Interviewer: The target is an ankyrin repeat domain-containing protein from Pasteurellaceae.

Target sequence: MIFYTLLNAGADPNIPNQDNLIPLRMCIRYPERLDLLELMLKKGGDVHYFNGQFELIEGMRKYNGNKPEFKAVIELLEKYA

Starting binder: MSDIEKANALYKAGKYEESLKLLVKVIREAKTKKERAEAANAFAFYLLGPPPIDPKKAQPFVDKLN

In silico complex, binder last:
């Protein structure tokens, strides 16, 4: 609800914060909130967003691919890759 | 100092209601899509943290955007 309202108010899912992290990347901190993650993806959040070192989905595959808590997150990101 | 920069300083100081109130003002008064997007994104980032703002406490400010 809140994030849907912010997106309708003009939020852009690909504008990064000062650490060069887009909202989609920040949502990954909450791996149980697949509803929030999918909202960002459906609104155009970029799974290939380059943070200066690697694309978001590349980093997830490499550093979190073997972590059970991120399995559903990675599957959802791959669906939009 | 821009209003978005002021909102960030308020957030860092733990003055969450003041920060969100200012962002609502910026979003409603924005003259460009860029300024509106930057303010709405700042609001979203404060909800995501760290530290995250409690969504229940943020909701009254979000309601002002409808």
């Amino acid at each position: 609800m809140i994030f849907y309202t912010l997106l309708n108010a003009g939020a852009d899912p690909n504008i990064p914060n000062q650490d060069n992290l887009i909202p989609l990347r920040m949502c990954i901190r909450y791996p149980e909130r697949l509803d929030l993650l999918e909202l960002m993806l459906k609104k155009g959040g970029d799974v290939h967003y380059f943070n200066g070192q690697f694309e978001l989905i590349e980093g997830m595959r490499k550093y979190n691919g073997n972590k059970p808590e991120f399995k559903a997150v990675i599957e959802l990101l791959e669906k939009y890759a | 100092m821009s209003d978005i920069e002021k909102a960030n300083a308020l957030y860092k100081a733990g003055k969450y209601e003041e920060s969100l109130k200012l962002l609502v003002k910026v979003i409603r008064e924005a003259k460009t899509k860029k300024e509106r997007a930057e303010a709405a994104n700042a609001f979203a980032f404060y909800l995501l943290g760290p530290p995250p703002i409690d969504p229940k406490k943020a909701q009254p400010f979000v309601d002002k955007l409808n």

Designer: Every structure and outcome here is a model's prediction, not a measurement.

Interviewer: The first round swaps the binder's A to I at position 40, on helix 3, against target A11. Is association predicted to become less stable?

Designer: Yes. Isoleucine reaches target L6, A9 and G10 too, but binder R36, N41 and Q59 lose contacts. The bulk probably nudges the helix out of place.

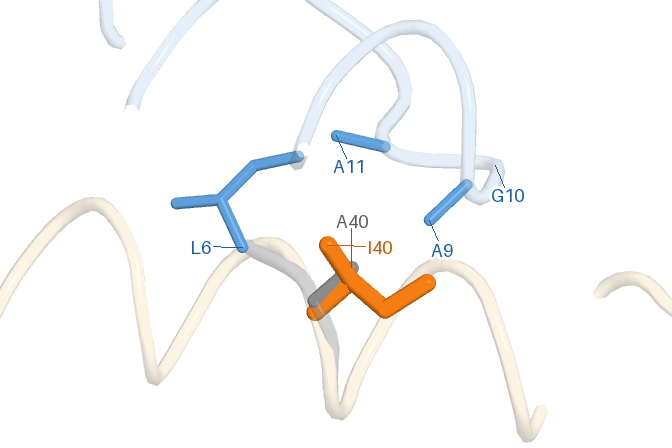
A to I at position 40, with target L6, A9, G10 and A11 (old side chain gray, new orange, target blue). Throughout, dashed lines are the polar contacts of just the one model drawn; the text follows the consensus of the predictions, so the two can differ.

Interviewer: Binder N41, also on helix 3, touches target A11 and I15 and hydrogen-bonds to the backbone of D12 and I15. Does N to M improve predicted binding?

Designer: No, it makes it far worse, with no reliable bound structure. Methionine cannot replace the amide's hydrogen bonds, which likely anchor that target loop.

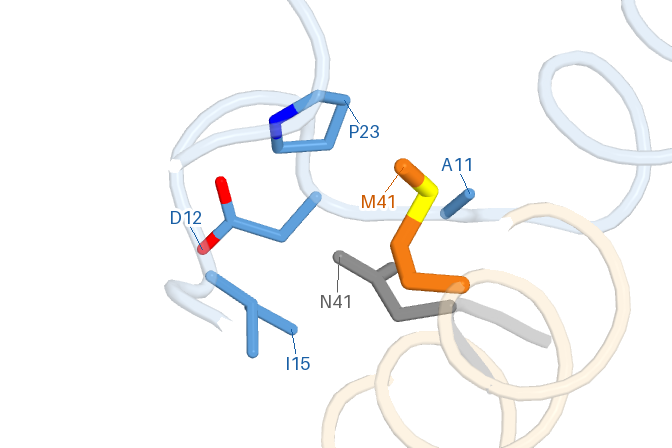
N to M at position 41, with target A11, D12, I15 and P23.

Interviewer: Would N to Y at that same hydrogen-bonding position change modelled binding?

Designer: Yes, it is far weaker, again without a dependable placement. Tyrosine can hydrogen-bond, but its ring is probably too large to meet the backbone as asparagine does.

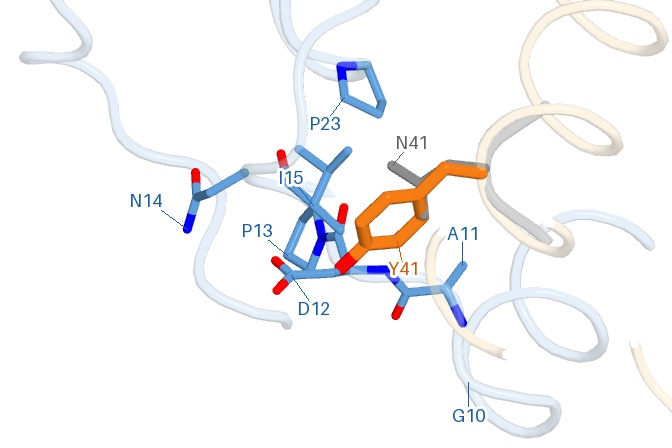
N to Y at position 41, laid onto the reference pose, with target A11, D12 and I15.

Interviewer: N66, at the binder's tail, grazes target T5. Does N to K weaken predicted binding?

Designer: No, it looks unaffected. Lysine settles against T5, apparently too peripheral a contact to matter.

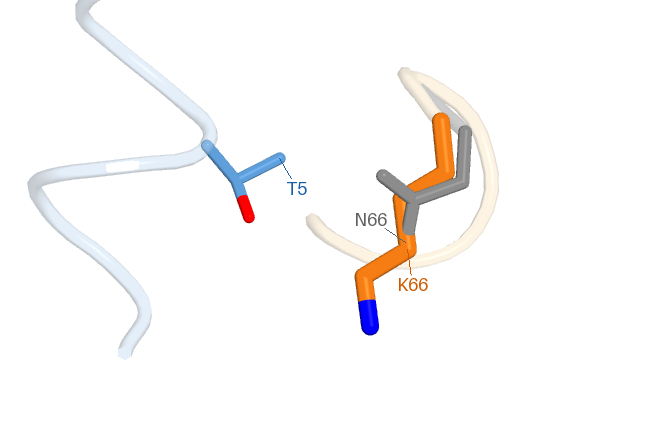
N to K at position 66, with target T5.

Interviewer: And N to D there, beside T5? Is the computed association less stable?

Designer: No, stability is about the same. Aspartate makes no lasting contact, so this end seems indifferent to charge. The starting design remains the reference.

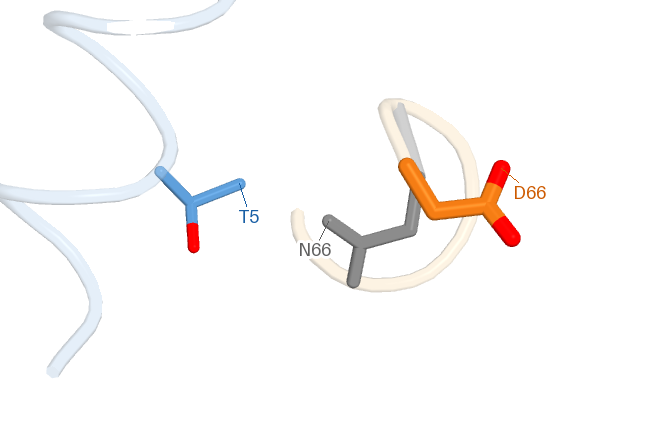
N to D at position 66, with target T5.

Interviewer: Binder F45, on helix 3, lies against target P16, N17, I22, P23 and M26. Does F to I improve predicted binding?

Designer: No, it makes it far worse. Isoleucine gains target L21 but loses P16, and binder N41 and L48 shed contacts. New links from binder N8 to target Q18 and binder K12 to target D19 don't compensate. The pocket seems to need a broad ring.

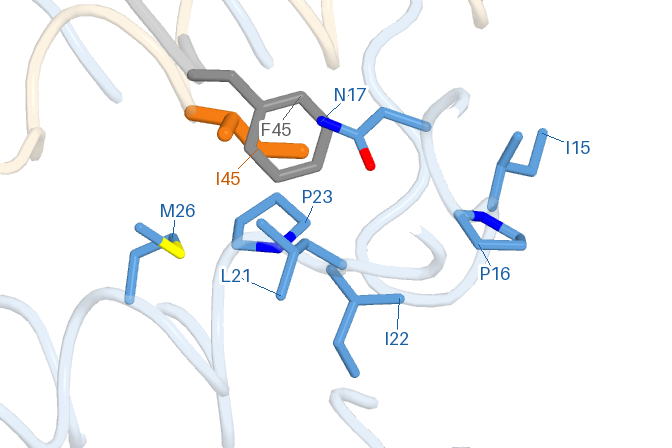
F to I at position 45, with target P16, N17, L21, I22, P23 and M26.

Interviewer: Back to binder A40, against target A11. Would A to M change modelled binding?

Designer: Yes, it is far weaker, and no convincing complex emerges. As with isoleucine, there is probably too little room.

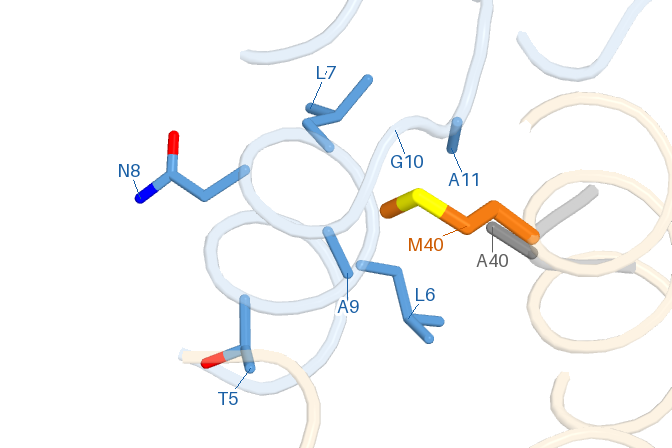
A to M at position 40, laid onto the reference pose, with target L6, A9, G10 and A11.

Interviewer: K21, on binder helix 2, has no persistent target contact. Does K to E weaken predicted binding?

Designer: No, it strengthens it, and this becomes the reference. Glutamate makes no steady contact either, so the interface doesn't explain the gain. It might suit the binder's own fold or overall charge.

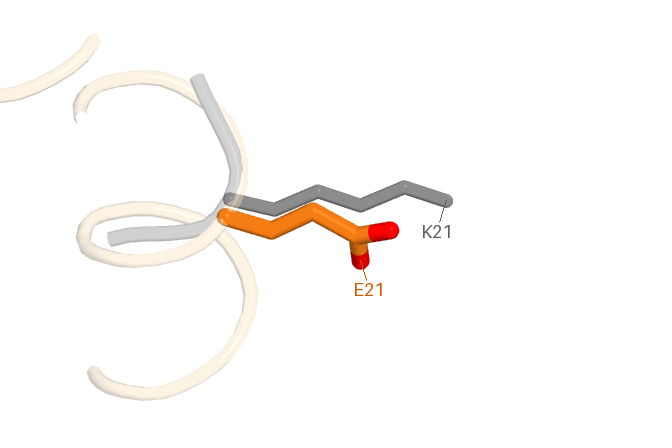
K to E at position 21, with no target residue close enough to draw.

Interviewer: A37, on binder helix 3, brushes target G10, A11, D12 and I15. Does A to G make the computed association less stable?

Designer: Yes. Glycine brushes only G10 and A11. Losing the methyl may leave a gap and loosen the helix.

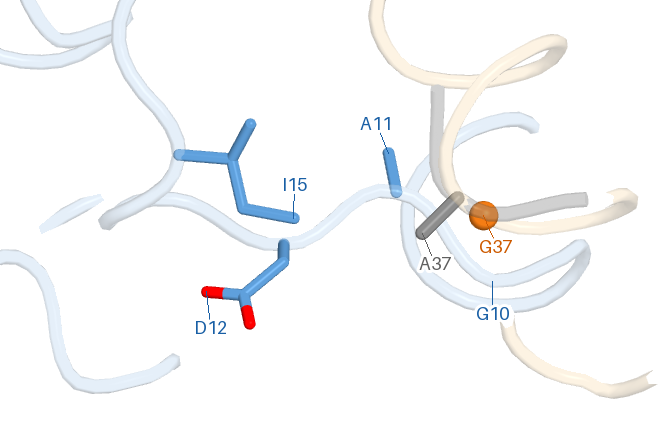
A to G at position 37, with target G10, A11, D12 and I15.

Interviewer: Does A to I there, facing the same loop, improve predicted binding?

Designer: No, it makes it far worse. Isoleucine still only skims the loop, while binder N41 loses its packing and hydrogen bond with target I15. Crowding likely disturbs that anchor, so alanine seems the best fit.

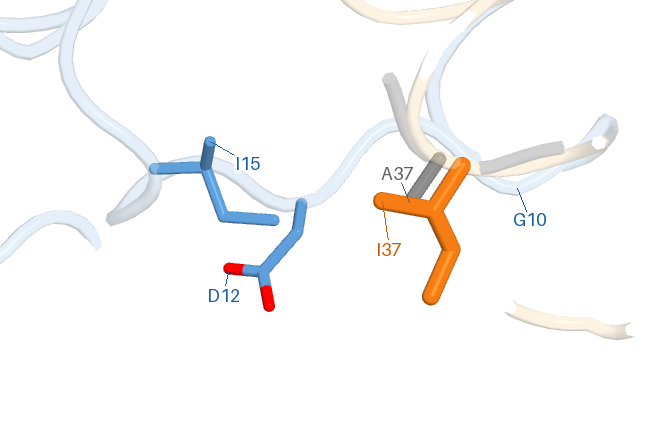
A to I at position 37, with target G10, D12 and I15.

Interviewer: Binder F43, on helix 3, rests on target L6. Would F to H change modelled binding?

Designer: Yes, it is far weaker, with no trustworthy arrangement. A polar ring is presumably a poor partner for leucine.

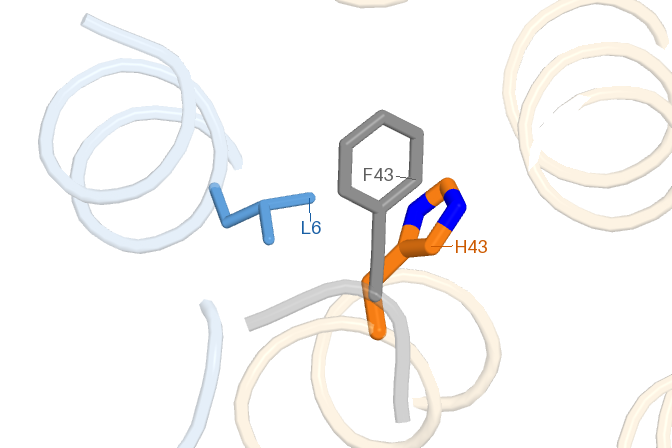
F to H at position 43, with target L6.

Interviewer: V62, on binder helix 4, meets target I2 and T5. Does V to K weaken predicted binding?

Designer: Yes, greatly, and the binder finds no clear placement. Lysine probably forces a long, charged side chain into a compact hydrophobic contact.

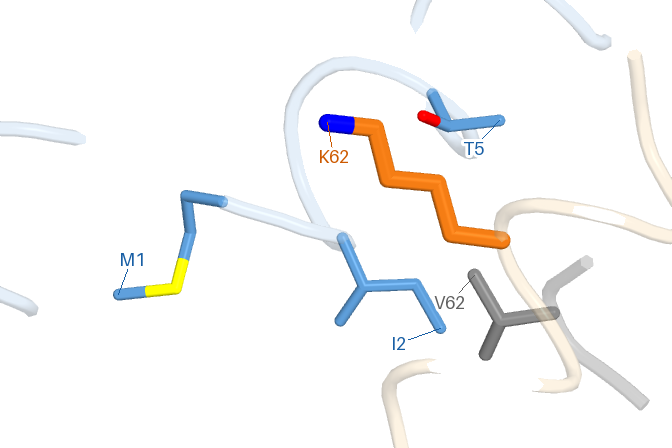
V to K at position 62, with target M1, I2 and T5.

Interviewer: Returning to binder F43 on target L6, does F to Y make the computed association less stable?

Designer: Yes, much less. Tyrosine keeps L6, and binder L47 picks up target I2, so contacts don't explain it. Together with histidine, it suggests that this site dislikes polar groups.

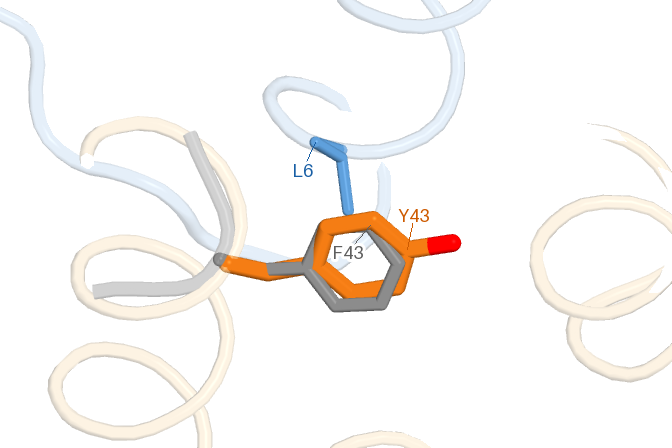
F to Y at position 43, with target L6.

Interviewer: Binder L48, on helix 3, nestles among target F3, M26, C27 and Y30, its backbone hydrogen-bonding to Y30. Does L to R improve predicted binding?

Designer: No, it makes it far worse, leaving no credible bound structure. Burying a charge in that greasy pocket is likely costly.

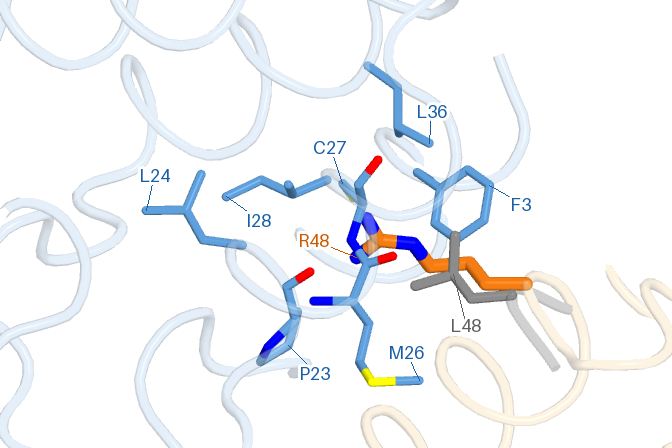
L to R at position 48, laid onto the reference pose, with target F3, M26 and C27.

Interviewer: This round repeats F to I at position 45, now with E21 present. The ring covers target P16, N17, I22, P23 and M26. Would modelled binding differ from the reference?

Designer: Yes, it is again far weaker. Isoleucine trades P16 for L21, binder N41 slips off target I15, and binder L48 leaves target C27. Contacts gained elsewhere, including the salt bridge to target D19, apparently cannot replace the ring.

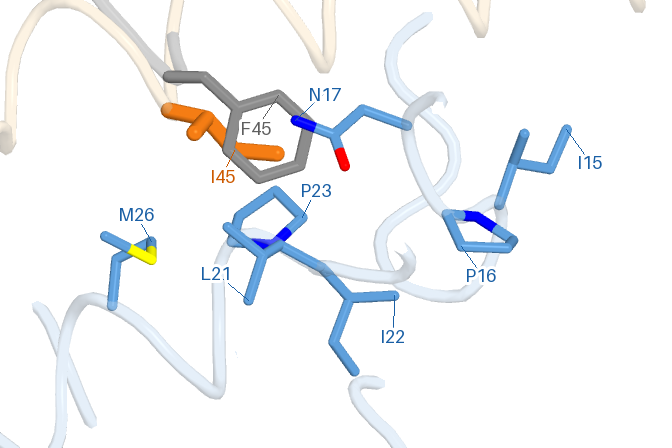
F to I at position 45, with target P16, N17, L21, I22, P23 and M26.

Interviewer: A44, on binder helix 3, touches target F3. Does A to I weaken predicted binding?

Designer: No, it strengthens it. Isoleucine keeps F3 and adds target L6 and M40, probably filling a hydrophobic hollow that alanine leaves empty. This is the new reference, carrying E21 and I44.

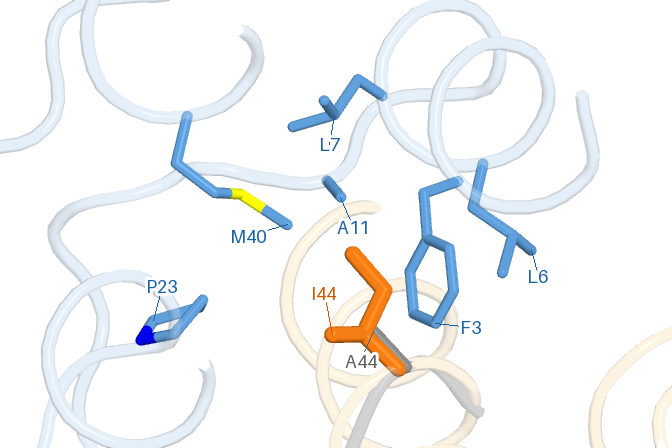
A to I at position 44, with target F3, L6 and M40.

Interviewer: Does F to M at position 45, in the pocket running from target P16 to M26, make the computed association less stable?

Designer: Yes. Methionine keeps target N17, I22, P23 and M26, and binder I44 gains P23, but P16 is lost, as with isoleucine. A flexible chain seems only a partial substitute for the ring.

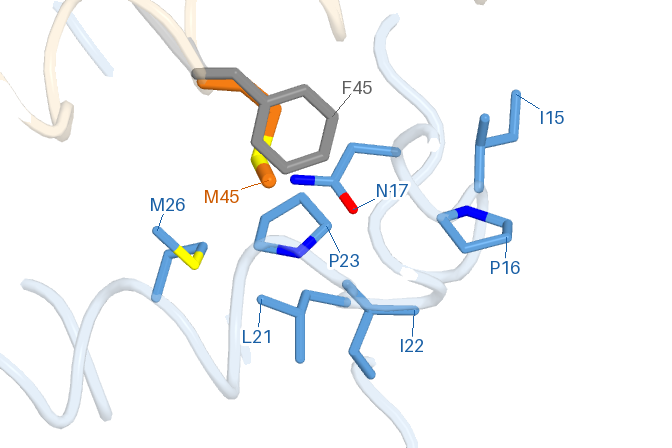
F to M at position 45, with target P16, N17, I22, P23 and M26.

Interviewer: P55, on binder helix 4, lightly touches target I2. Does P to E improve predicted binding?

Designer: No, it's roughly neutral, so the reference stands. Glutamate leans on I2 and forms a salt bridge with target R33. Binder L47 gains I2 while Q59 loses it. An exposed salt bridge may add little, since water competes for both charges.

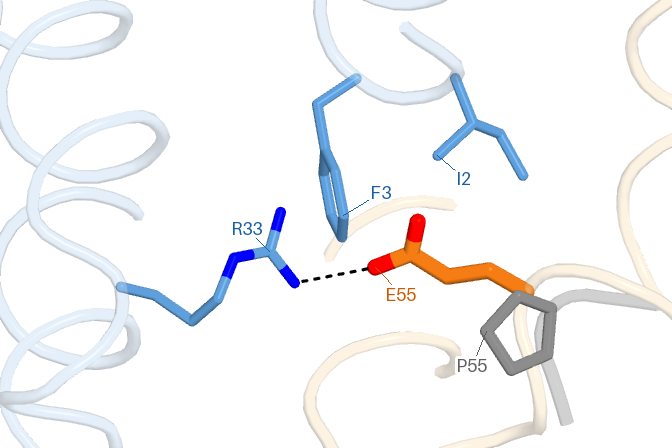
P to E at position 55, with target I2, F3 and R33.

Interviewer: Which design comes out best?

Designer: The one with K to E at position 21 and A to I at position 44, predicted to bind far better than the start: MSDIEKANALYKAGKYEESLELLVKVIREAKTKKERAEAANAFIFYLLGPPPIDPKKAQPFVDKLN

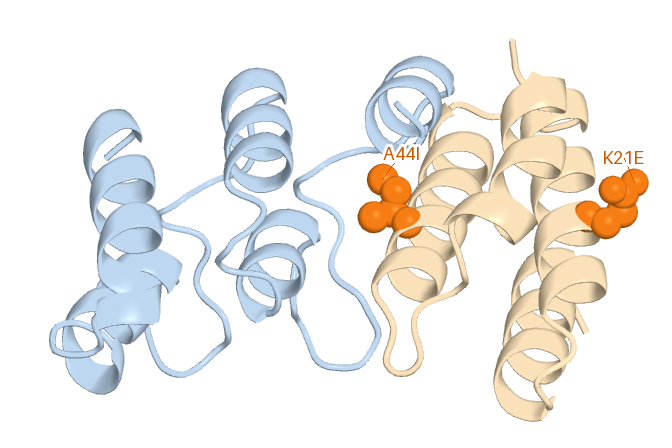
The final complex, target pale blue and binder pale orange, with the changed side chains E21 and I44 as orange spheres.

Interviewer: What does this target want from a binder?

Designer: The predictions favor a closely fitted helix 3. They favor asparagine at binder position 41 for the backbone of target D12 and I15, and alanine at 37 and 40, where the target loop comes close. Hydrophobic side chains carry the rest: phenylalanine at 43 and 45, isoleucine at 44 against target F3, L6 and M40, leucine at 48, and valine at 62 on helix 4. Away from the interface, glutamate is favored at 21, while 55 and 66 tolerate the charges tried.

They disfavor bulk at 37 and 40, glycine at 37, replacing N41 or F45, polar rings at 43, and positive charge at 48 or 62.